The target is Plasmid stabilization protein.

Target sequence: MDIELTNFFKKKAQKLIKKDPSLNSALKKQINLFRSNPFYPSLHLHKLQGKRSEQYAIKIKSDLRALSIKSMDKKDTYIFFDLVTHDEY

Starting nanobody (VHH), numbered sequentially along the chain: EVQLVESGGGLVQPGRSLTLSCAASGFTIGGEAMGWYRQAPGKQRELVAAIMEEMIYPADSVKGRFTISRDNAKNSIYLQMNSLRPEDTALYYCARIELDPWKPRPVWGQGTQVTVSS

Predicted structure:
Amino acid sequence: MDIELTNFFKKKAQKLIKKDPSLNSALKKQINLFRSNPFYPSLHLHKLQGKRSEQYAIKIKSDLRALSIKSMDKKDTYIFFDLVTHDEY
Amino acid sequence: EVQLVESGGGLVQPGRSLTLSCAASGFTIGGEAMGWYRQAPGKQRELVAAIMEEMIYPADSVKGRFTISRDNAKNSIYLQMNSLRPEDTALYYCARIELDPWKPRPVWGQGTQVTVSS
């Protein structure tokens, strides 16, 4: 599975890592698991409903989730565009 | 009484094709993560292919040869297996993949044997 990160995602990740440095390794681990097999149970992959239909969420750590959408232009590619808490769905 | 029933396994020669079927009962497969796993003697069970909505994942070992598909009207998933090799010999299981620890445990079928041999 191929992935892309938006500039917004990268900037938000940097801000969150400043607050919690352990997040850096958690993000790398979970993104690499998604590349290898997005159906790994530790990812808690699910498709969102309602306003966020067509978006996918994976768990990073605790209540933090990474949101992605399927690329319209590139085959088998998912674009990670935000980092949110479970409550922000 | 949630059940998954696999069929379509058999003995085939290398390079041939098979189609595996998995019929679900007791739940609707639409929206669920569904997959095919296999287990060869002396090996761990491994994911072969999975589907959830438009997200499709084939394992690297079968990419380009195996295709997972879903038919919501028949409440079934399929595995089209092309260019079969002896190393594809295994017991093939259909599963509802559990992605949330608060949801019911994964559902497994009984398996269908695929043997690829001269």

All structures here are computational predictions, and each effect is judged from the modelled interface rather than measured.

## Positions 50, 51 and 97

What happens when the nanobody takes Ala50 to Leu and Ile51 to Tyr in CDR2, plus Ile97 to Tyr in CDR3? The result is a large predicted loss against the starting design. Ala50 originally rests against the target's Phe39, which both isoleucines graze, and the mutant cannot be placed reliably on the target. Larger side chains may crowd that aromatic ring, though no single mutation can be blamed.

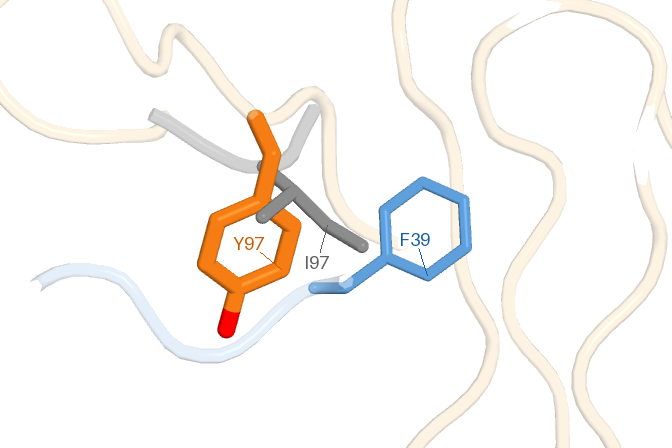
Ile97 to Tyr near target Phe39, overlaid on the earlier pose, with the old side chain gray, the new one orange and the target blue. These views use one predicted model apiece and draw its polar contacts as dashes; the text follows the consensus of the predictions, so the two can differ.

## Positions 54, 55 and 101

How do Glu54 to Gly, Met55 to Leu and Pro101 to Asp fare together? Predicted affinity decreases sharply. In the starting design, Glu54 hydrogen bonds to target Tyr56, Met55 lies in a hydrophobic patch, and Pro101 in CDR3 meets target His44. The mutant has no dependable bound structure to show which change matters most.

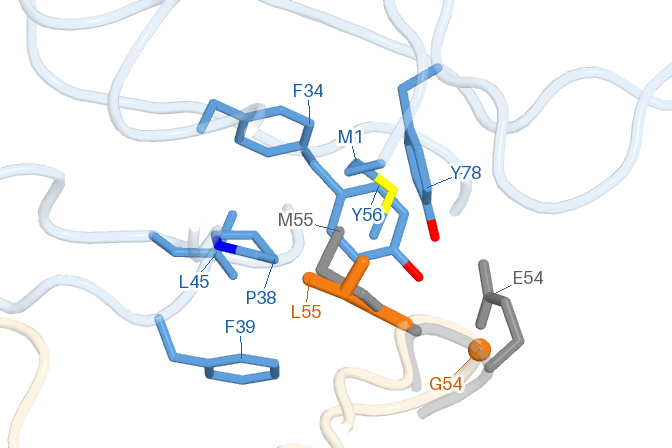
Met55 to Leu and Glu54 to Gly, with target residues including Phe34, Phe39, Tyr56 and Tyr78.

## Glycine at 54

What does Glu54 to Gly do alone? It also brings a large predicted loss, with no clear binding mode. The binder's glutamate reaches the target's Tyr56 and Lys70, despite lying near the like charge of the target's own Glu54. Glycine removes that side chain and may also make CDR2 too flexible at this point.

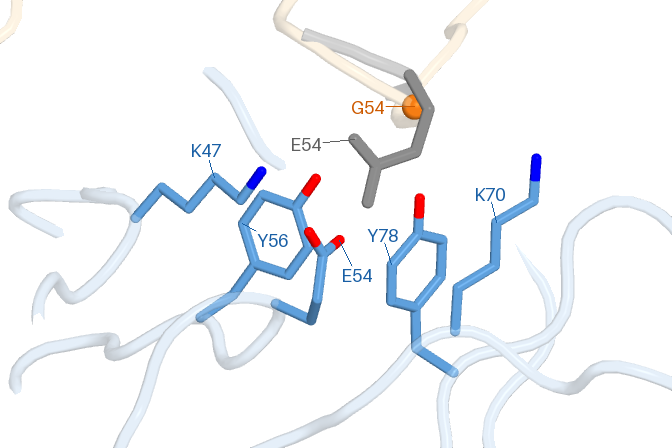
Binder Glu54 to Gly beside the target's Lys47, Glu54, Tyr56, Lys70 and Tyr78.

## Tyrosine at 33

What about Ala33 to Tyr, in CDR1? The predicted effect is strongly negative. Alanine's methyl group sits against target Phe39, whereas the tyrosine mutant finds no convincing placement. The space there probably cannot hold a second ring.

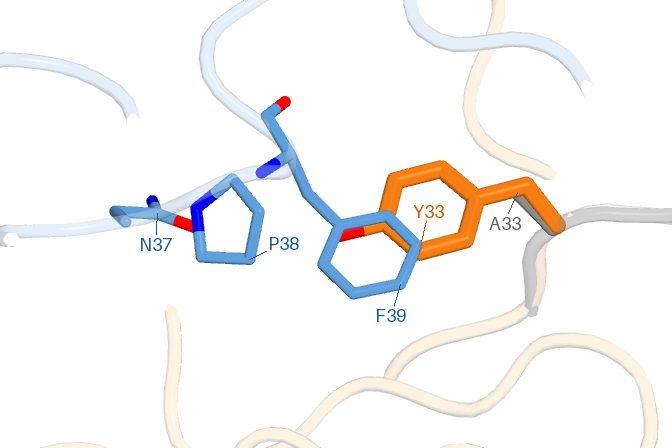
Ala33 to Tyr, overlaid on the earlier pose, with target Asn37, Pro38 and Phe39.

## Positions 54, 55 and 57

How does CDR2 respond to Glu54 to Val, Met55 to Ile and Tyr57 to Asp? With a large predicted loss. The binder's Tyr57 lies along the target from Ser36 to Phe39 and hydrogen bonds to the Ser36 backbone. Aspartate would replace that broad surface with a small charged group, while valine and isoleucine add branching near the backbone. Any of these could hurt, and the mutant's contacts are too uncertain to decide.

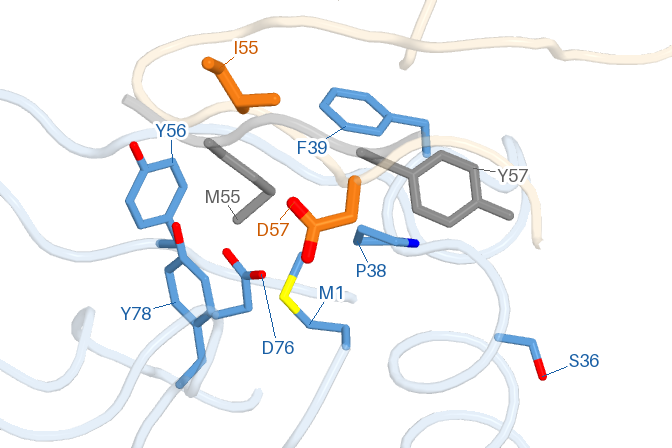
Met55 to Ile and Tyr57 to Asp on the earlier pose, with target residues including Ser36, Pro38, Phe39 and Tyr78.

## Positions 51, 53 and 56

What follows from Ile51 to Leu, Glu53 to Lys and Ile56 to Tyr? Predicted affinity decreases steeply, and no reliable complex emerges. Glu53 starts in a salt bridge with target Lys47, while Ile51 and Ile56 only brush target Phe39 and Met1, respectively. A lysine facing a lysine could be repulsive, but that mutation is not tested alone.

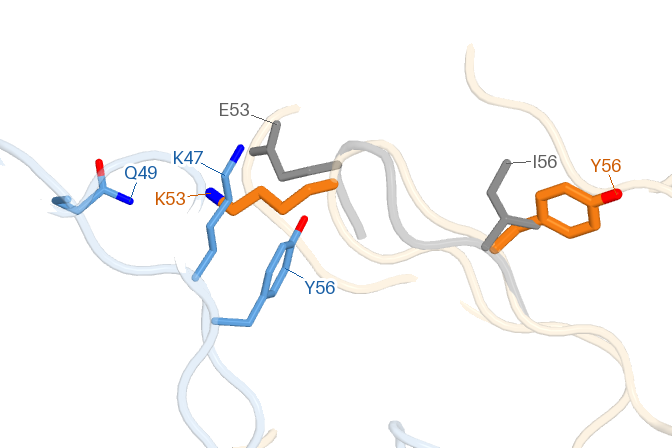
Glu53 to Lys and Ile56 to Tyr on the earlier pose, with target Lys47, Gln49 and Tyr56.

## Tryptophan at 51

What is the effect of Ile51 to Trp? A large predicted loss follows, leaving the binder's placement uncertain. Isoleucine's faint contact with target Phe39 does not explain this. One possibility is that the bulky indole disturbs the nanobody's own packing at the base of CDR2.

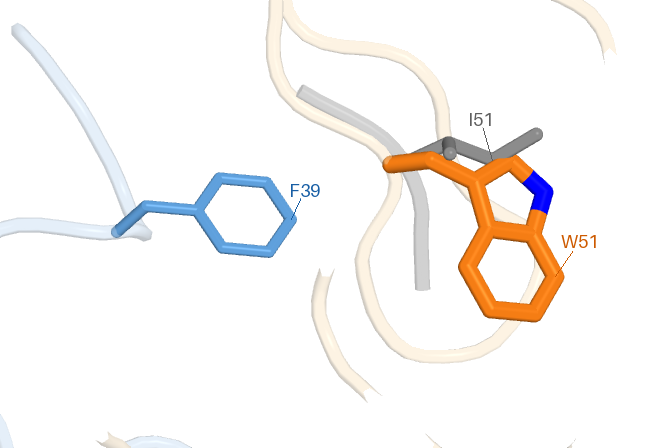
Ile51 to Trp, overlaid on the earlier pose, with target Phe39.

## Positions 50, 99 and 100

Where do Ala50 to Ser, Leu99 to Val and Asp100 to Ser lead? To a predicted gain, and all three carry forward into the best design so far. Ser50 and Val99 still meet target Phe39, though the shorter valine gives up close contact with target Leu45. Ser100 settles against target His44, where aspartate had no consistent partner. A small neutral residue may suit this part of CDR3, but the credit belongs to the combination.

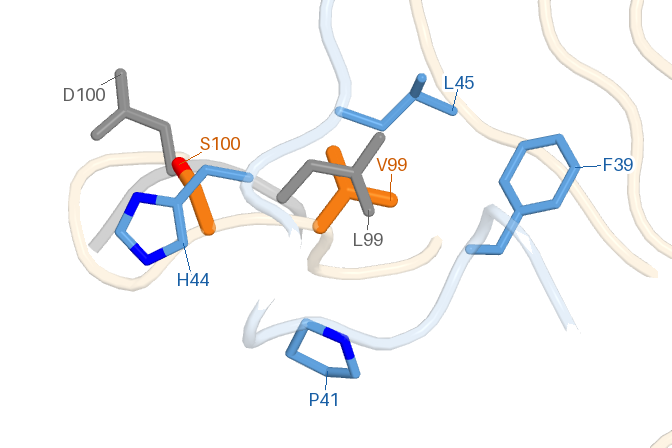
Leu99 to Val and Asp100 to Ser, with target Phe39, Pro41, His44 and Leu45.

## Positions 50, 57 and 100

What if this design takes Ser50 to Ile, Tyr57 to Thr and Ser100 to Tyr? The predicted effect is strongly negative, with no trustworthy bound arrangement. The serines had fitted against target Phe39 and His44, where larger residues may be cramped. Threonine is also probably too short to cover the target loop as Tyr57 does.

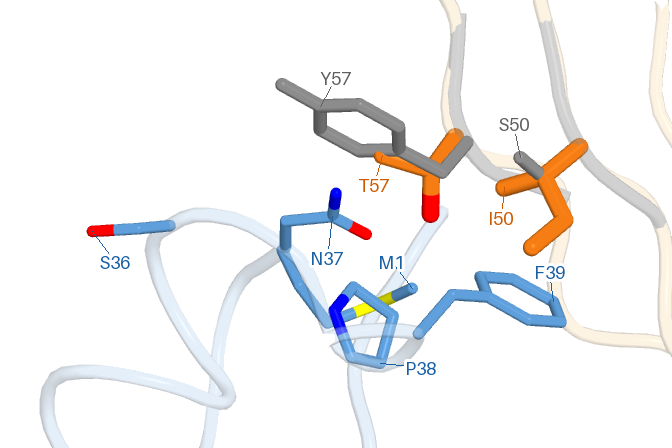
Tyr57 to Thr and Ser50 to Ile on the earlier pose, with target Met1 and Ser36 through Phe39.

## Leucine at 55

How does Met55 to Leu behave by itself? Predicted affinity decreases. Leucine keeps methionine's contacts with the target's Pro38, Phe39, Leu45, Tyr56 and Tyr78, but loses Phe34. Both side chains are hydrophobic, so shape is the likely difference: methionine's flexible, unbranched chain may follow this patch more closely.

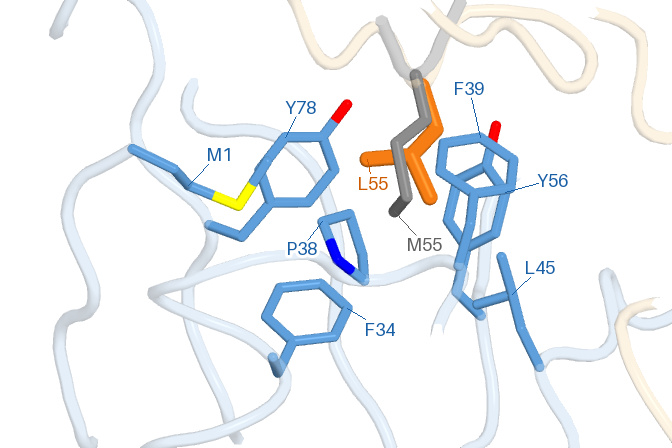
Met55 to Leu among target residues including Phe34, Pro38, Phe39, Leu45, Tyr56 and Tyr78.

## Threonine at 33

And Ala33 to Thr? This gives a large predicted loss, and the mutant cannot be positioned with confidence. Threonine is much smaller than the tyrosine tried earlier, so the two results suggest that little more than a methyl group fits here beside target Phe39.

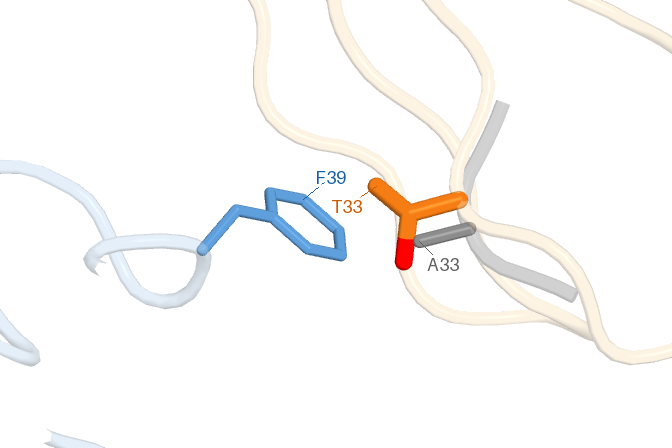
Ala33 to Thr next to target Phe39.

## Valine at 56

What comes of Ile56 to Val? Predicted affinity is essentially unchanged, and the best design so far keeps isoleucine. Either residue only skims target Met1, so the missing carbon probably matters little. A hydrogen bond appears between the binder's Glu54 backbone and target Tyr56, without a clear benefit.

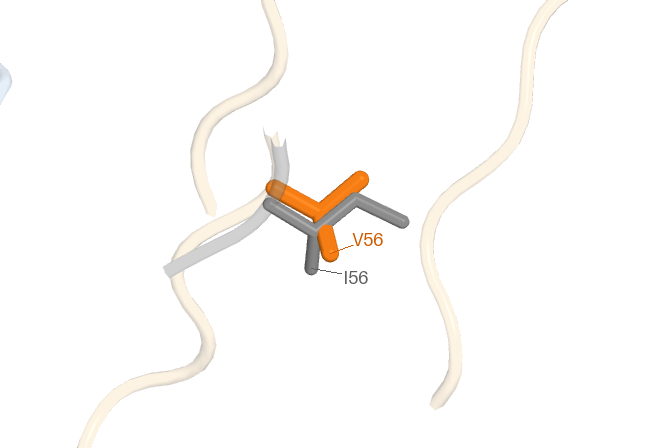
Ile56 to Val, with no target residue near enough to draw.

## Positions 54, 57 and 100

How do Glu54 to Tyr, Tyr57 to Leu and Ser100 to Ile work out? Together they produce a large predicted loss and an unresolved binding mode. Glu54 makes only light contact in the best design so far, while Tyr57 covers target Ser36 through Phe39 and Ser100 meets target His44. Removing the ring at 57 is a plausible cause, though the other mutations may contribute.

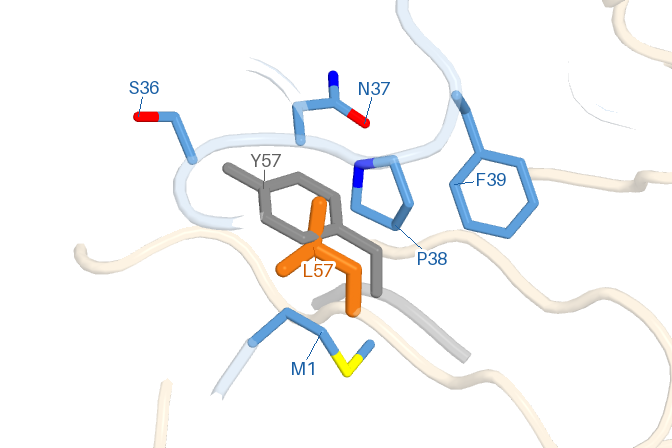
Tyr57 to Leu, with target Met1, Ser36, Asn37, Pro38 and Phe39.

## Glycine at 53

What does Glu53 to Gly do? Predicted affinity increases, making this the best design so far. The salt bridge to target Lys47 disappears, and glycine only grazes that lysine and target Tyr56. The binder's Tyr57 also loses its hydrogen bond to target Ser36.

In exchange, Met52 now rests against target Lys47, and the binder's Glu54 gains a backbone hydrogen bond to target Tyr56 and a salt bridge to target Lys70. Glycine may let CDR2 settle so that its neighbours fit better. The same substitution at 54 is strongly unfavourable, a reminder of how local such effects are.

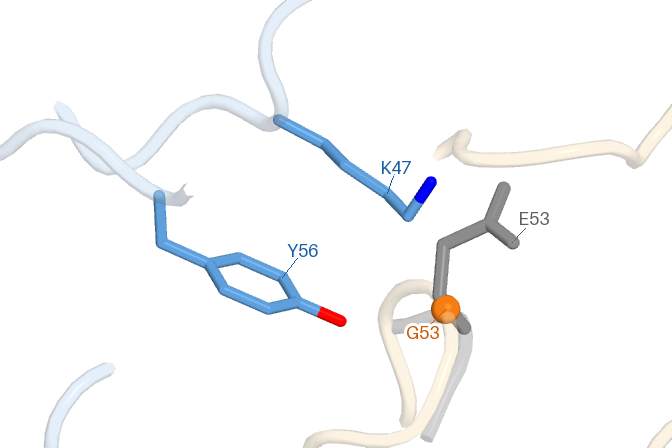
Glu53 to Gly beside target Lys47 and Tyr56.

## Positions 50, 52 and 99

What happens with Ser50 to Ala, Met52 to Leu and Val99 to Leu? The predicted effect is positive, and this mutant becomes the best design so far. Ala50 stays against target Phe39. Leu52 keeps methionine's contacts with the target's Phe39, Leu45, His46, Lys47 and Tyr56, including a backbone hydrogen bond to Tyr56.

Leu99 reaches target Phe39 and Leu45, which valine by now only brushes. Fuller hydrophobic packing could explain the gain, though no mutation is isolated. Positions 50 and 99 are back to their starting residues.

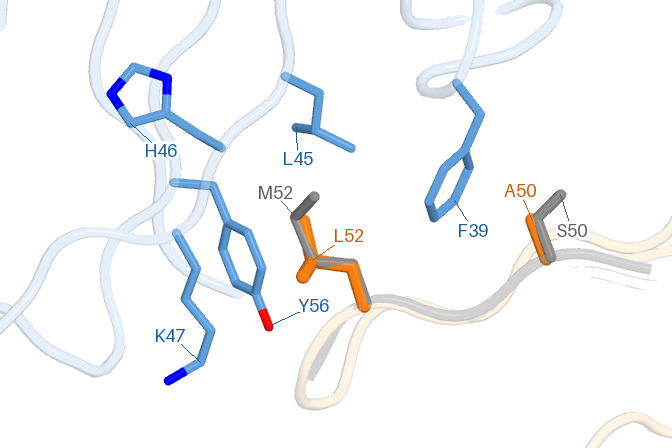
Met52 to Leu and Ser50 to Ala, with target Phe39, Leu45, His46, Lys47 and Tyr56.

## Serine at 54, with changes at 55 and 101

How does the design take Glu54 to Ser, Met55 to Leu and Pro101 to Asp? Predicted affinity decreases greatly. Ser54 hydrogen bonds to target Tyr56 and Tyr78, and Leu55 keeps the hydrophobic patch, this time including target Phe34, while adding a backbone hydrogen bond to Tyr78. Asp101 loses proline's contact with target His44 and just reaches target Pro41, which the binder's Trp102 now leans on.

These contacts do not readily explain so large a loss. Trading a rigid proline for a charge may unsettle CDR3, and leucine at 55 has already proved unfavourable alone in the predictions.

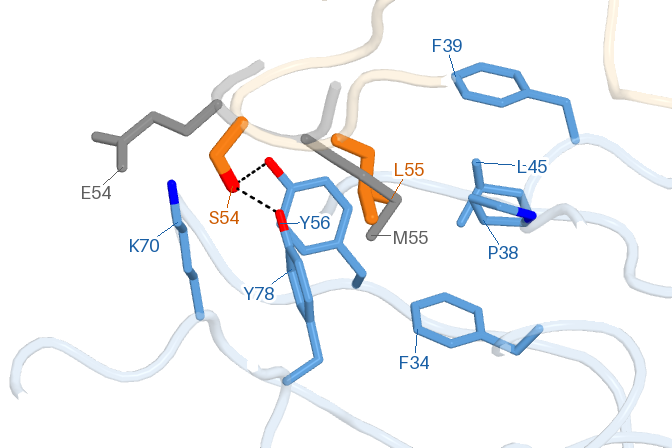
Met55 to Leu and Glu54 to Ser, with target residues including Phe34, Tyr56, Lys70 and Tyr78.

## Positions 51, 53 and 100

What about Ile51 to Met, Gly53 to Glu and Ser100 to Lys? The outcome is a predicted loss. Position 51 remains marginal to target Phe39, and Lys100 reaches target His46, whereas Ser100 no longer has a stable contact. Glu53 restores the salt bridge to target Lys47, but Leu52 loses its hold on that lysine. This echoes the earlier exchange and suggests that glutamate at 53 competes with packing from 52.

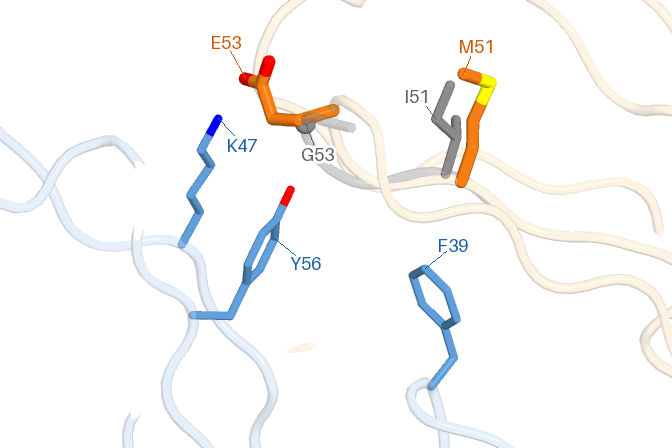
Gly53 to Glu and Ile51 to Met, with target Phe39, Lys47 and Tyr56.

## Positions 50, 51 and 53

What do Ala50 to Leu, Ile51 to Met and Gly53 to Met yield? A large predicted loss, with no well-defined complex. Ile51 and Gly53 have only glancing contacts, but Ala50 sits directly against target Phe39. Crowding there would fit every mutant with leucine or isoleucine at 50, although each carries other changes.

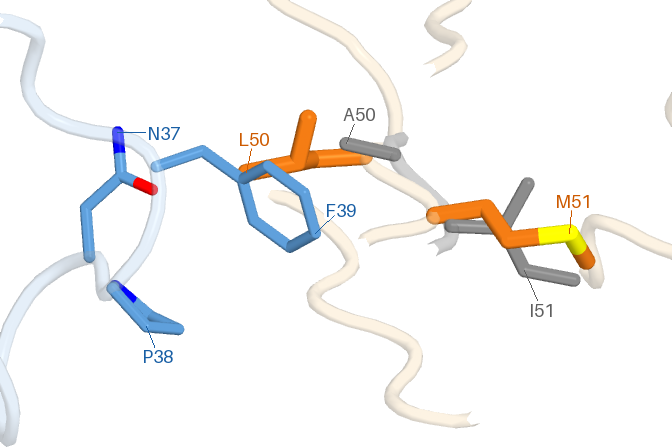
Ala50 to Leu and Ile51 to Met on the earlier pose, with target Asn37, Pro38 and Phe39.

## The best design and what the predictions favor

The best design overall differs from the start by Met52 to Leu, Glu53 to Gly and Asp100 to Ser. It shows a large predicted gain over the start, and its interface is modelled with confidence.

Final sequence: EVQLVESGGGLVQPGRSLTLSCAASGFTIGGEAMGWYRQAPGKQRELVAAILGEMIYPADSVKGRFTISRDNAKNSIYLQMNSLRPEDTALYYCARIELSPWKPRPVWGQGTQVTVSS

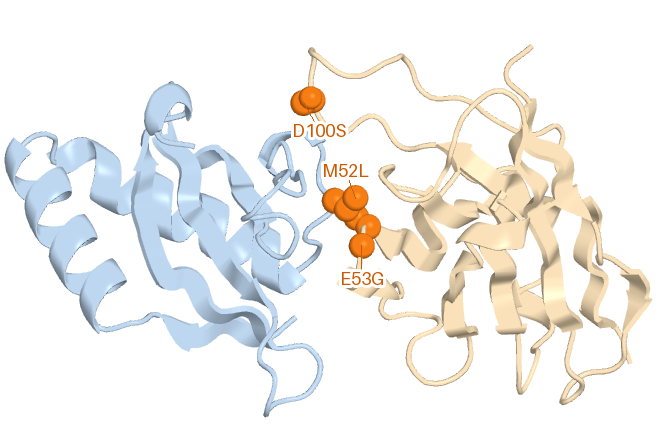
The final complex, with the target pale blue, the binder pale orange and side chains that differ from the start as orange spheres.

The predictions favor a binder that surrounds the target's Phe39 and covers nearby Leu45 and Tyr56 with well-fitted hydrophobic side chains. CDR2 carries most of this interface through leucine at 52, flexible methionine at 55 and aromatic tyrosine at 57, with backbone hydrogen bonds from 52 and 54 to target Tyr56. CDR3 adds Leu99 against target Phe39 and Leu45, and Pro101 against target His44.

Around these residues, the predictions favor small side chains: alanine at 33, alanine or serine at 50, glycine at 53 and, less certainly, serine at 100. Position 54 does best as glutamate among the variants tried, and 56 accepts isoleucine or valine.

Single mutations argue against enlarging Ala33, or placing tryptophan at 51, glycine at 54 or leucine at 55. On the weaker evidence of combined mutations, the predictions also disfavor bulk at 50, lysine at 53, aspartate at 101 and the loss of the ring at 57.